# Fitting an antibody to the surface of a HicB antitoxin

The surface this antibody covers is made of a helix, several strands and the loops beside them, with acidic side chains scattered among hydrophobic ones. It belongs to a HicB family antitoxin from a type II toxin-antitoxin system of Enterobacteriaceae.

Target sequence: MKHLKYKGYLGTVEPDFENNILHGNLAFIRDLVTFEAETLADLEREFKTSVDLYLQSCVEDGKEPDAPFKGVFNVRLDPELGTGKRSH

Starting antibody Fv: VH: QVQLVQSGAEVKKPGASVKVSCKASGYTFIGYSLNWMRQAPGQGLEWMGWIQVHKGKPTYADKFQGRVTFTLDTSISTAYMELSRLRSDDTAVYYCARPRGVMGYGSASDIWGQGTLVTVSS VL: DVVMTQSPLSLPVTLGQPASISCRSSQSLLDENGNTFLHWYLQKPGQSPQLLIYEVSNRASGVPDRFSGSGSGTDFTLKISRVEAEDVGVYYCMQSTYSPSTFGQGTKLEIK

Predicted structure:
């Protein structure tokens, strides 16, 4: 299964045949970042734009961006409610 | 302070148009979309559509297609909703709202404007 | 369009007692990415709607833990474990899995 890749983020690709549109979201992170377009070429551009705007908004809002695979080097269970950390 | 501040109440006659403004502050305007809703007096909420701010692309509910226009002025972090050919049943409070998700459709709106009463009477 | 049906439409409750509101959709709200975009809003008298619960069961920031959401597919529930005076208002479920987004009719919660 292929993901779109940009600046360490992965993007999903799903067709919506009823609305003749492609859509996706940033995979393996908790923040919701979605994008859509009518062609694959436009979808790749929207994906890259969504990553850039996500990172920009995190900086301006004083928020640490979620990163996919952050737990790979230190595998931990969570973000379970209570005291846990992000899990895979 | 993340907020959306809307323009003041309007009174219009049937057949006129109204333009409601929604000024954003405290967050990255271009990084989020905006939803538009309305609520007739004593009635429930109705979704009118949304606009993708970064590309200025509106989507309208079919019911409003052809009468509503969403526009932006990103230099002042402001969105606009214009509804034309007003009828008495367009009397409602109109809301803008920002979803909690960056750019995306589907995300719940966690920041709402204070609402703008538009009264259409002959 | 996806029709959202709330039950009950009027909910008188004694202070301190639990309350439960049902929301049913005309089709499954589970999308192919595994998201279920079913949300709950409270509109207190004279105010704009405020988000209570997003994506079925997640409490929005600042929402007390006496509010909880559950459900899947077409059937969803909002629960208040102990109703307080500030909980008075109209509760709406709303789906945004499919365009156009649609709201339930509203459930008016009042203190008896």

Each step makes one or two replacements in the best design so far, called the reference, and is judged against it. All structures and outcomes here are computed predictions, not laboratory measurements. Numbering runs sequentially along each chain and follows no antibody scheme.

## Step 1: heavy-chain S107I

Heavy-chain S107, in CDR-H3, only grazes target L32. My guess, going by the prediction, is that S107I weakens binding, so serine stays.

The variant has no reliably modelled position on the target, leaving no contacts to interpret. Isoleucine may be too bulky here.

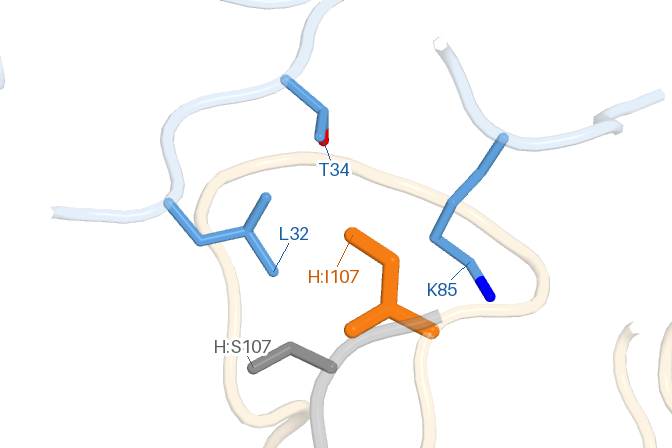
Heavy-chain S107I, with the old side chain in gray, the new one in orange and target L32, T34 and K85 in blue. Dashes in these pictures mark polar contacts in a single prediction; only those that persist from model to model count as bonds in the text.

## Step 2: light-chain E32S

Light-chain E32, in CDR-L1, holds its negative charge near another, target E14. Predicted binding with E32S improves, and this variant becomes the reference.

Serine only brushes target E14, and a backbone hydrogen bond between heavy-chain V102 and target L32 disappears. The gain therefore probably comes from relieving charge repulsion.

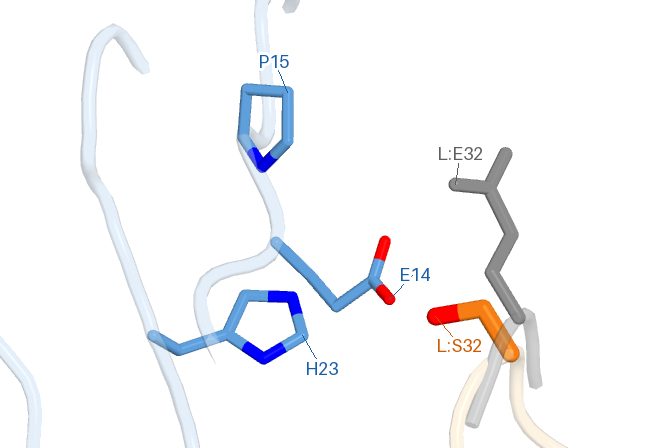
Light-chain E32S beside target E14, P15 and H23.

## Step 3: heavy-chain G31A

Heavy-chain G31, in CDR-H1, scarcely reaches L53 on the target helix. Introduced into the binder, G31A improves the computed affinity and is carried forward.

Alanine rests against target L53, its methyl group plausibly filling a small hydrophobic gap. Elsewhere, heavy-chain T28 settles against target S57, heavy-chain H54 meets target T49, and heavy-chain V102 regains its backbone bond.

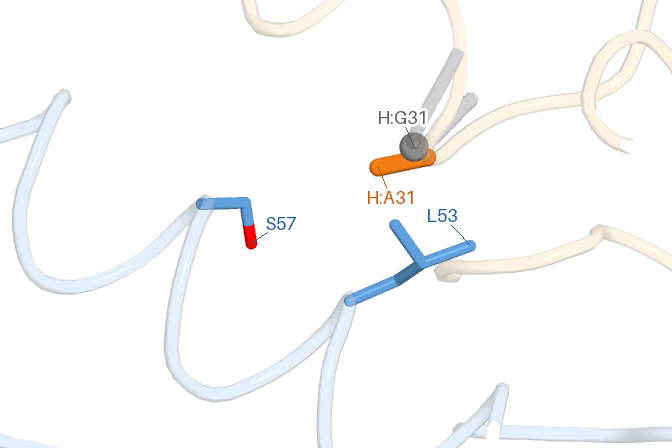
Heavy-chain G31A with target L53 and S57.

## Step 4: heavy-chain V102I

Heavy-chain V102, in CDR-H3, pairs backbone to backbone with target L32 and T34 and nestles against target V33, L53 and Y54. The V102I variant is predicted to bind about as strongly, so the reference keeps valine.

Isoleucine preserves all these contacts except the one with target L53. Backbone pairing is available to both residues, and the extra carbon apparently adds nothing useful.

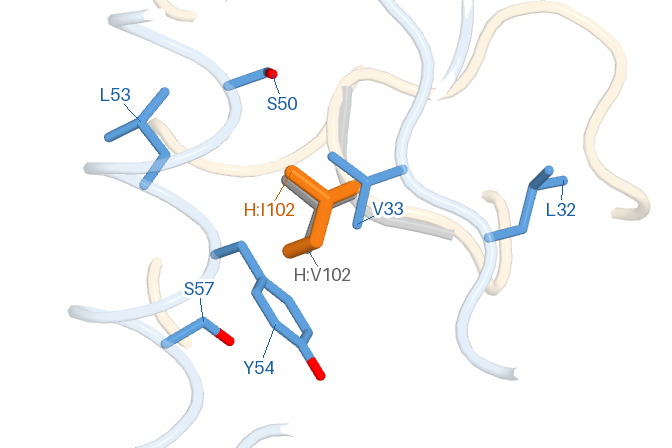
Heavy-chain V102I among target L32, V33, L53 and Y54.

## Step 5: heavy-chain K55H

Heavy-chain K55, in CDR-H2, lies against target E46 and forms a salt bridge with it. The expectation is that K55H weakens binding, and it is set aside.

Histidine makes only faint contact with target E46. The salt bridge is gone, but that need not be the cause: a rigid ring may simply fit this spot poorly.

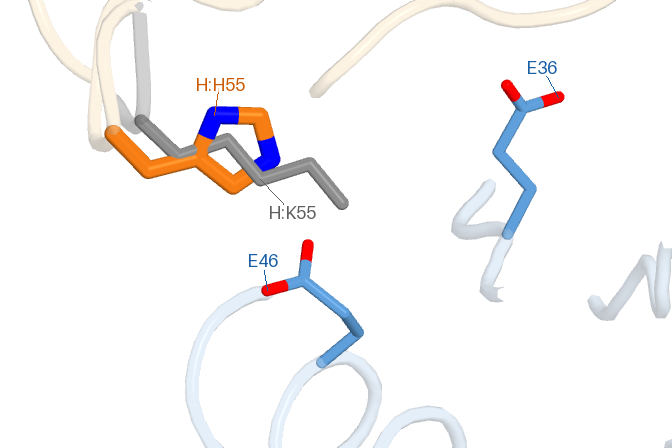
Heavy-chain K55H near target E36 and E46.

## Step 6: heavy-chain Y32F

Heavy-chain Y32, in CDR-H1, lightly touches target S57 and D61. Modelled binding with Y32F holds, and the reference is unchanged.

Phenylalanine still skims target S57 but no longer reaches D61. The tyrosine hydroxyl seems to contribute little.

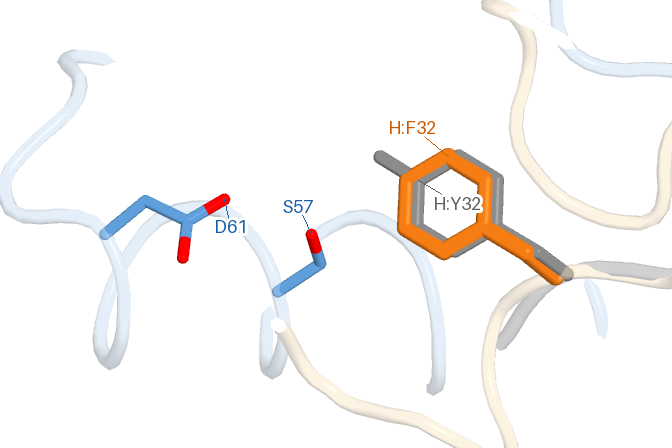
Heavy-chain Y32F with target S57 and D61.

## Step 7: heavy-chain K55N

Heavy-chain K55, the salt-bridge partner of target E46, now becomes asparagine. This replacement gives a predicted affinity that is roughly conserved, and lysine stays.

Like histidine, asparagine hardly contacts target E46. The salt bridge thus looks dispensable, and the contacts do not explain why histidine fares worse.

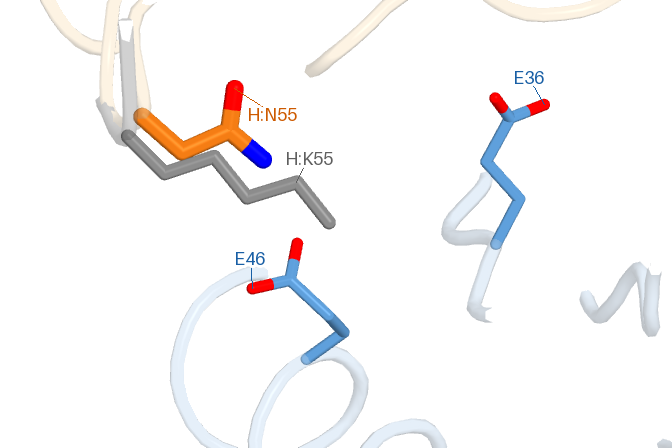
Heavy-chain K55N near target E36 and E46.

## Step 8: heavy-chain T28Y and S107T

Heavy-chain T28, in CDR-H1, lies along target Q56, S57 and E60 and hydrogen-bonds to E60, while heavy-chain S107 grazes target L32. The variant with T28Y and S107T is expected to bind more strongly, and both replacements enter the reference.

Tyrosine covers the same helix residues without the hydrogen bond, and the new threonine sits against target L32. Heavy-chain V102 gains a backbone hydrogen bond to target T34, heavy-chain M103 leans on that same residue, and heavy-chain Y105 bonds to target D16. Closer packing may explain the gain, with threonine fitting where the larger isoleucine may not, but neither replacement can be credited alone.

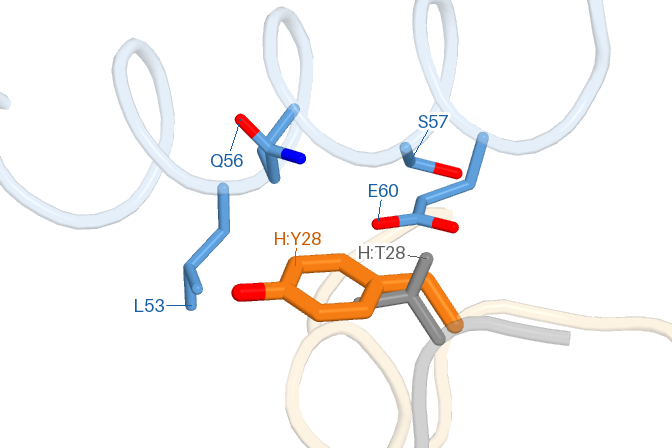
Heavy-chain T28Y with target L53, Q56, S57 and E60.

## Step 9: heavy-chain Y27R

Heavy-chain Y27, in CDR-H1, makes glancing contact with target D61. The prediction is that Y27R weakens binding greatly, so tyrosine stays.

Arginine forms a salt bridge with target E60, but the antibody shifts. Some contacts appear, including a hydrogen bond from light-chain N33 to target T12. Meanwhile heavy-chain Q52 loses its bond to target E36, and target L32 loses both its packing with heavy-chain R100 and its backbone bond with heavy-chain V102. The new charge pair seems to come at the expense of the wider fit.

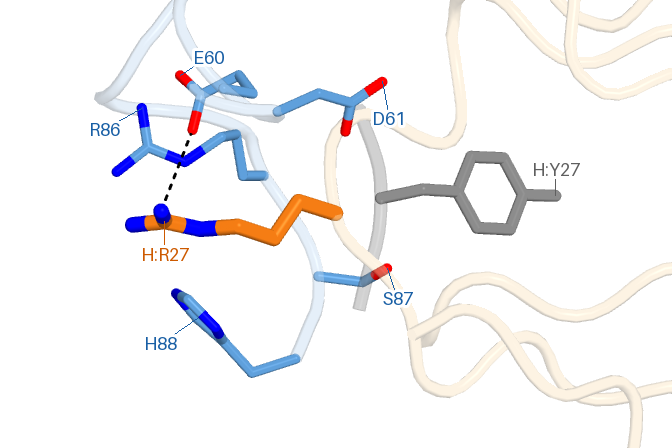
Heavy-chain Y27R with target E60, D61, R86, S87 and H88.

## Step 10: heavy-chain H54F and light-chain S32G

Heavy-chain H54, in CDR-H2, hydrogen-bonds to target E46 and rests on target L53. In the current reference, light-chain S32 bonds to target E18 through both backbone and side chain. Computed binding with H54F and S32G worsens sharply, and neither is kept.

Phenylalanine contacts target T49, L53 and L81 but cannot hydrogen-bond to E46, while glycine merely brushes target E14. The antibody shifts, separating heavy-chain M103 from target F35 and heavy-chain Y105 from target D16 and I21. Lost hydrogen bonds at either replaced position could be responsible.

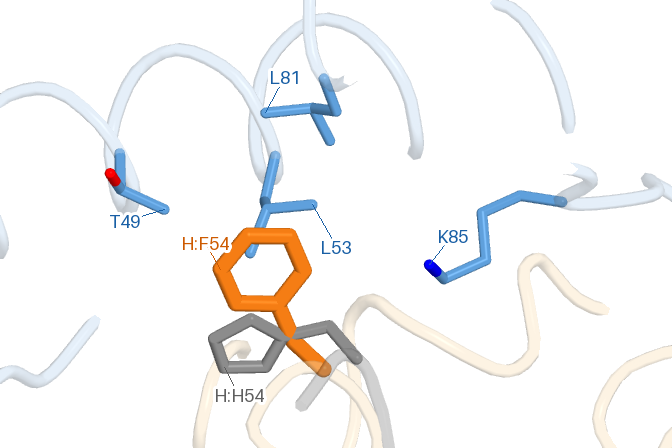
Heavy-chain H54F with target T49, L53, L81 and K85, the old binder overlaid on the new pose.

## Step 11: heavy-chain Y28L

Heavy-chain Y28 covers target Q56, S57 and E60. Introduced into the binder, Y28L leaves the modelled affinity about the same, and tyrosine remains.

Leucine covers the same residues, suggesting that an aromatic ring is unnecessary. Other changes may balance out: heavy-chain V102 and M103 each lose a contact with target T34, while heavy-chain W50 and V102 gain packing against target E36 and L53, respectively.

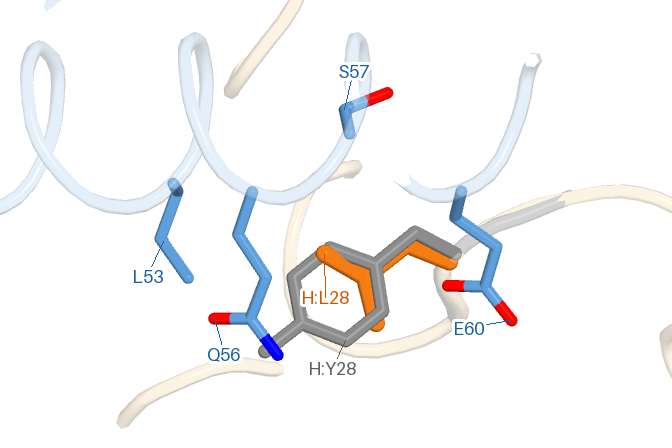
Heavy-chain Y28L with target L53, Q56, S57 and E60.

## Step 12: light-chain Y98F

Light-chain Y98, in CDR-L3, leans against target E18. The Y98F variant is predicted to bind about as strongly, so the reference stands.

Phenylalanine keeps that contact, which probably depends on the ring and has little need of the hydroxyl.

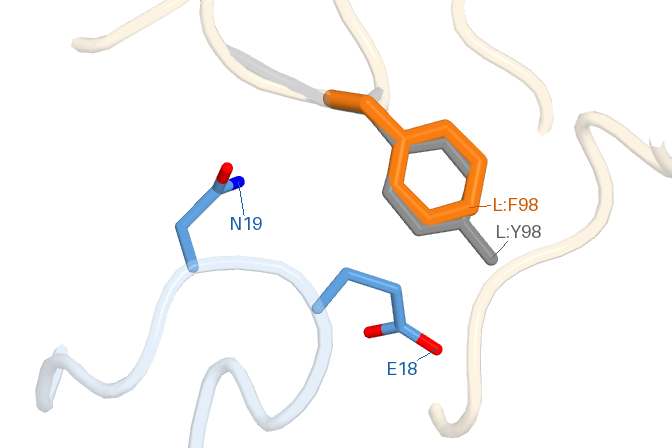
Light-chain Y98F beside target E18 and N19.

## Step 13: heavy-chain Y105H

Heavy-chain Y105, in CDR-H3, hydrogen-bonds to target D16, makes a backbone bond with target T34 and lies across target I21, H23 and E36. My guess from the modelling is that Y105H leaves binding essentially unchanged, and tyrosine is retained.

Histidine concentrates on target E36, touching it and hydrogen-bonding to it. At that glutamate, heavy-chain W50 gains packing and heavy-chain Q52 loses its bond, and contacts around target T34 also rearrange. This polar patch apparently accepts more than one bonding pattern.

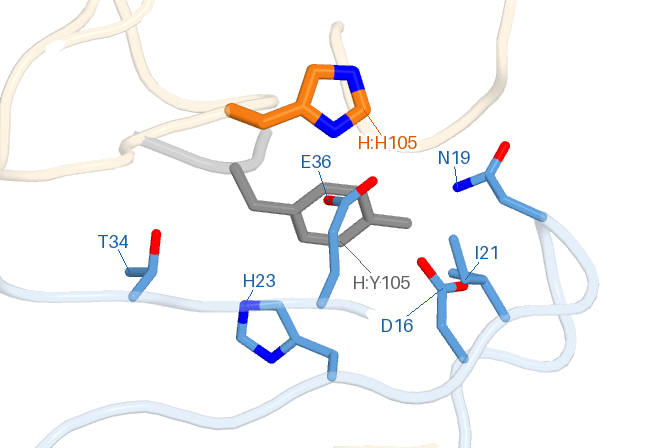
Heavy-chain Y105H among target D16, I21, H23, T34 and E36.

## Step 14: heavy-chain H54Y

Heavy-chain H54, which bonds to target E46 and rests on target L53, is now replaced on its own. Predicted binding with H54Y worsens, so histidine stays.

Tyrosine meets target T49 and L53 but makes no bond to E46. Heavy-chain I30 also loses target L53, and heavy-chain M103 loses target F35. The larger ring probably sacrifices a well-placed hydrogen bond and disturbs nearby packing.

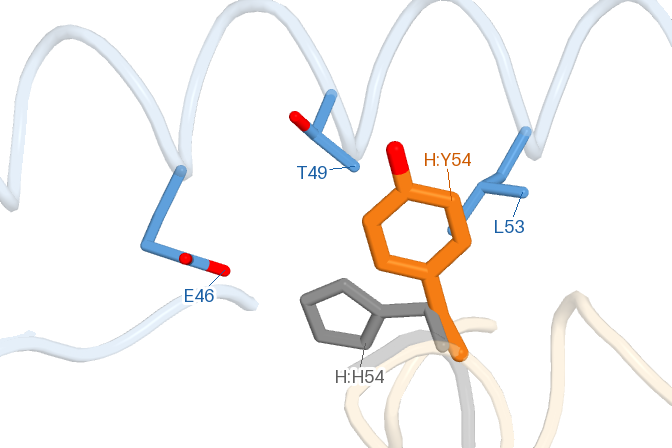
Heavy-chain H54Y with target E46, T49 and L53.

## Step 15: heavy-chain H54R

Arginine now takes the place of heavy-chain H54 beside target E46 and L53. H54R gives a computed affinity that is severely compromised, and the reference is unchanged.

Arginine forms a salt bridge with target E46 and lies against target T49 and L53, so the contacts alone do not explain the loss. The site may need histidine's compact shape.

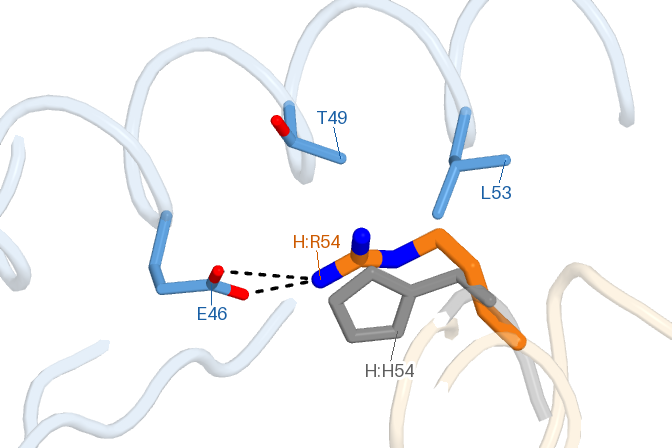
Heavy-chain H54R with target E46, T49 and L53.

## The resulting design

The best design is the reference from step 8, carrying light-chain E32S and heavy-chain T28Y, G31A and S107T. It is predicted to bind far better than the start, with a confidently modelled interface.

Its sequence: VH: QVQLVQSGAEVKKPGASVKVSCKASGYYFIAYSLNWMRQAPGQGLEWMGWIQVHKGKPTYADKFQGRVTFTLDTSISTAYMELSRLRSDDTAVYYCARPRGVMGYGTASDIWGQGTLVTVSS VL: DVVMTQSPLSLPVTLGQPASISCRSSQSLLDSNGNTFLHWYLQKPGQSPQLLIYEVSNRASGVPDRFSGSGSGTDFTLKISRVEAEDVGVYYCMQSTYSPSTFGQGTKLEIK

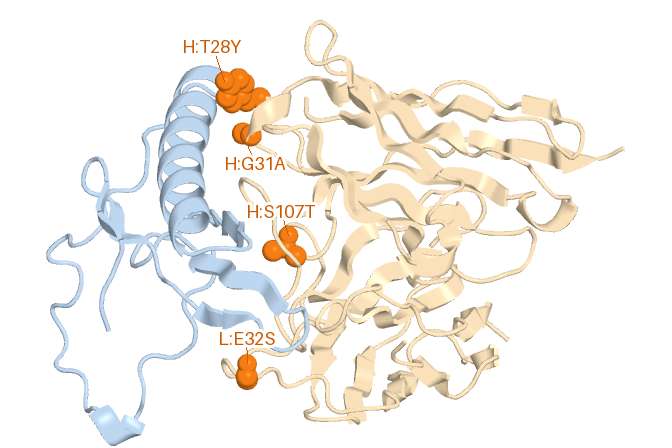
The whole final complex, with the target in pale blue, the binder in pale orange and side chains that differ from the start as orange spheres.

## What this target wants from a binder

The predictions favor a CDR-H3 whose backbone pairs with target L32 and T34, supported by valine or isoleucine at heavy-chain 102 and the hydrophobic heavy-chain M103. Heavy-chain 105 accepts tyrosine or histidine. At heavy-chain 107, the best design has threonine, while isoleucine is disfavored.

Along the target helix, they favor alanine at heavy-chain 31 against target L53, tyrosine or leucine at heavy-chain 28, and histidine at heavy-chain 54, where every variant tried fares worse. Heavy-chain 55 tolerates lysine or asparagine better than histidine. Near target E14 and E18, light-chain 32 does better with a small, neutral serine than with another negative charge.

They also warn against adding arginine just because the surface is acidic. At heavy-chain 27 and 54 it makes a salt bridge, yet predicted binding falls steeply in both cases.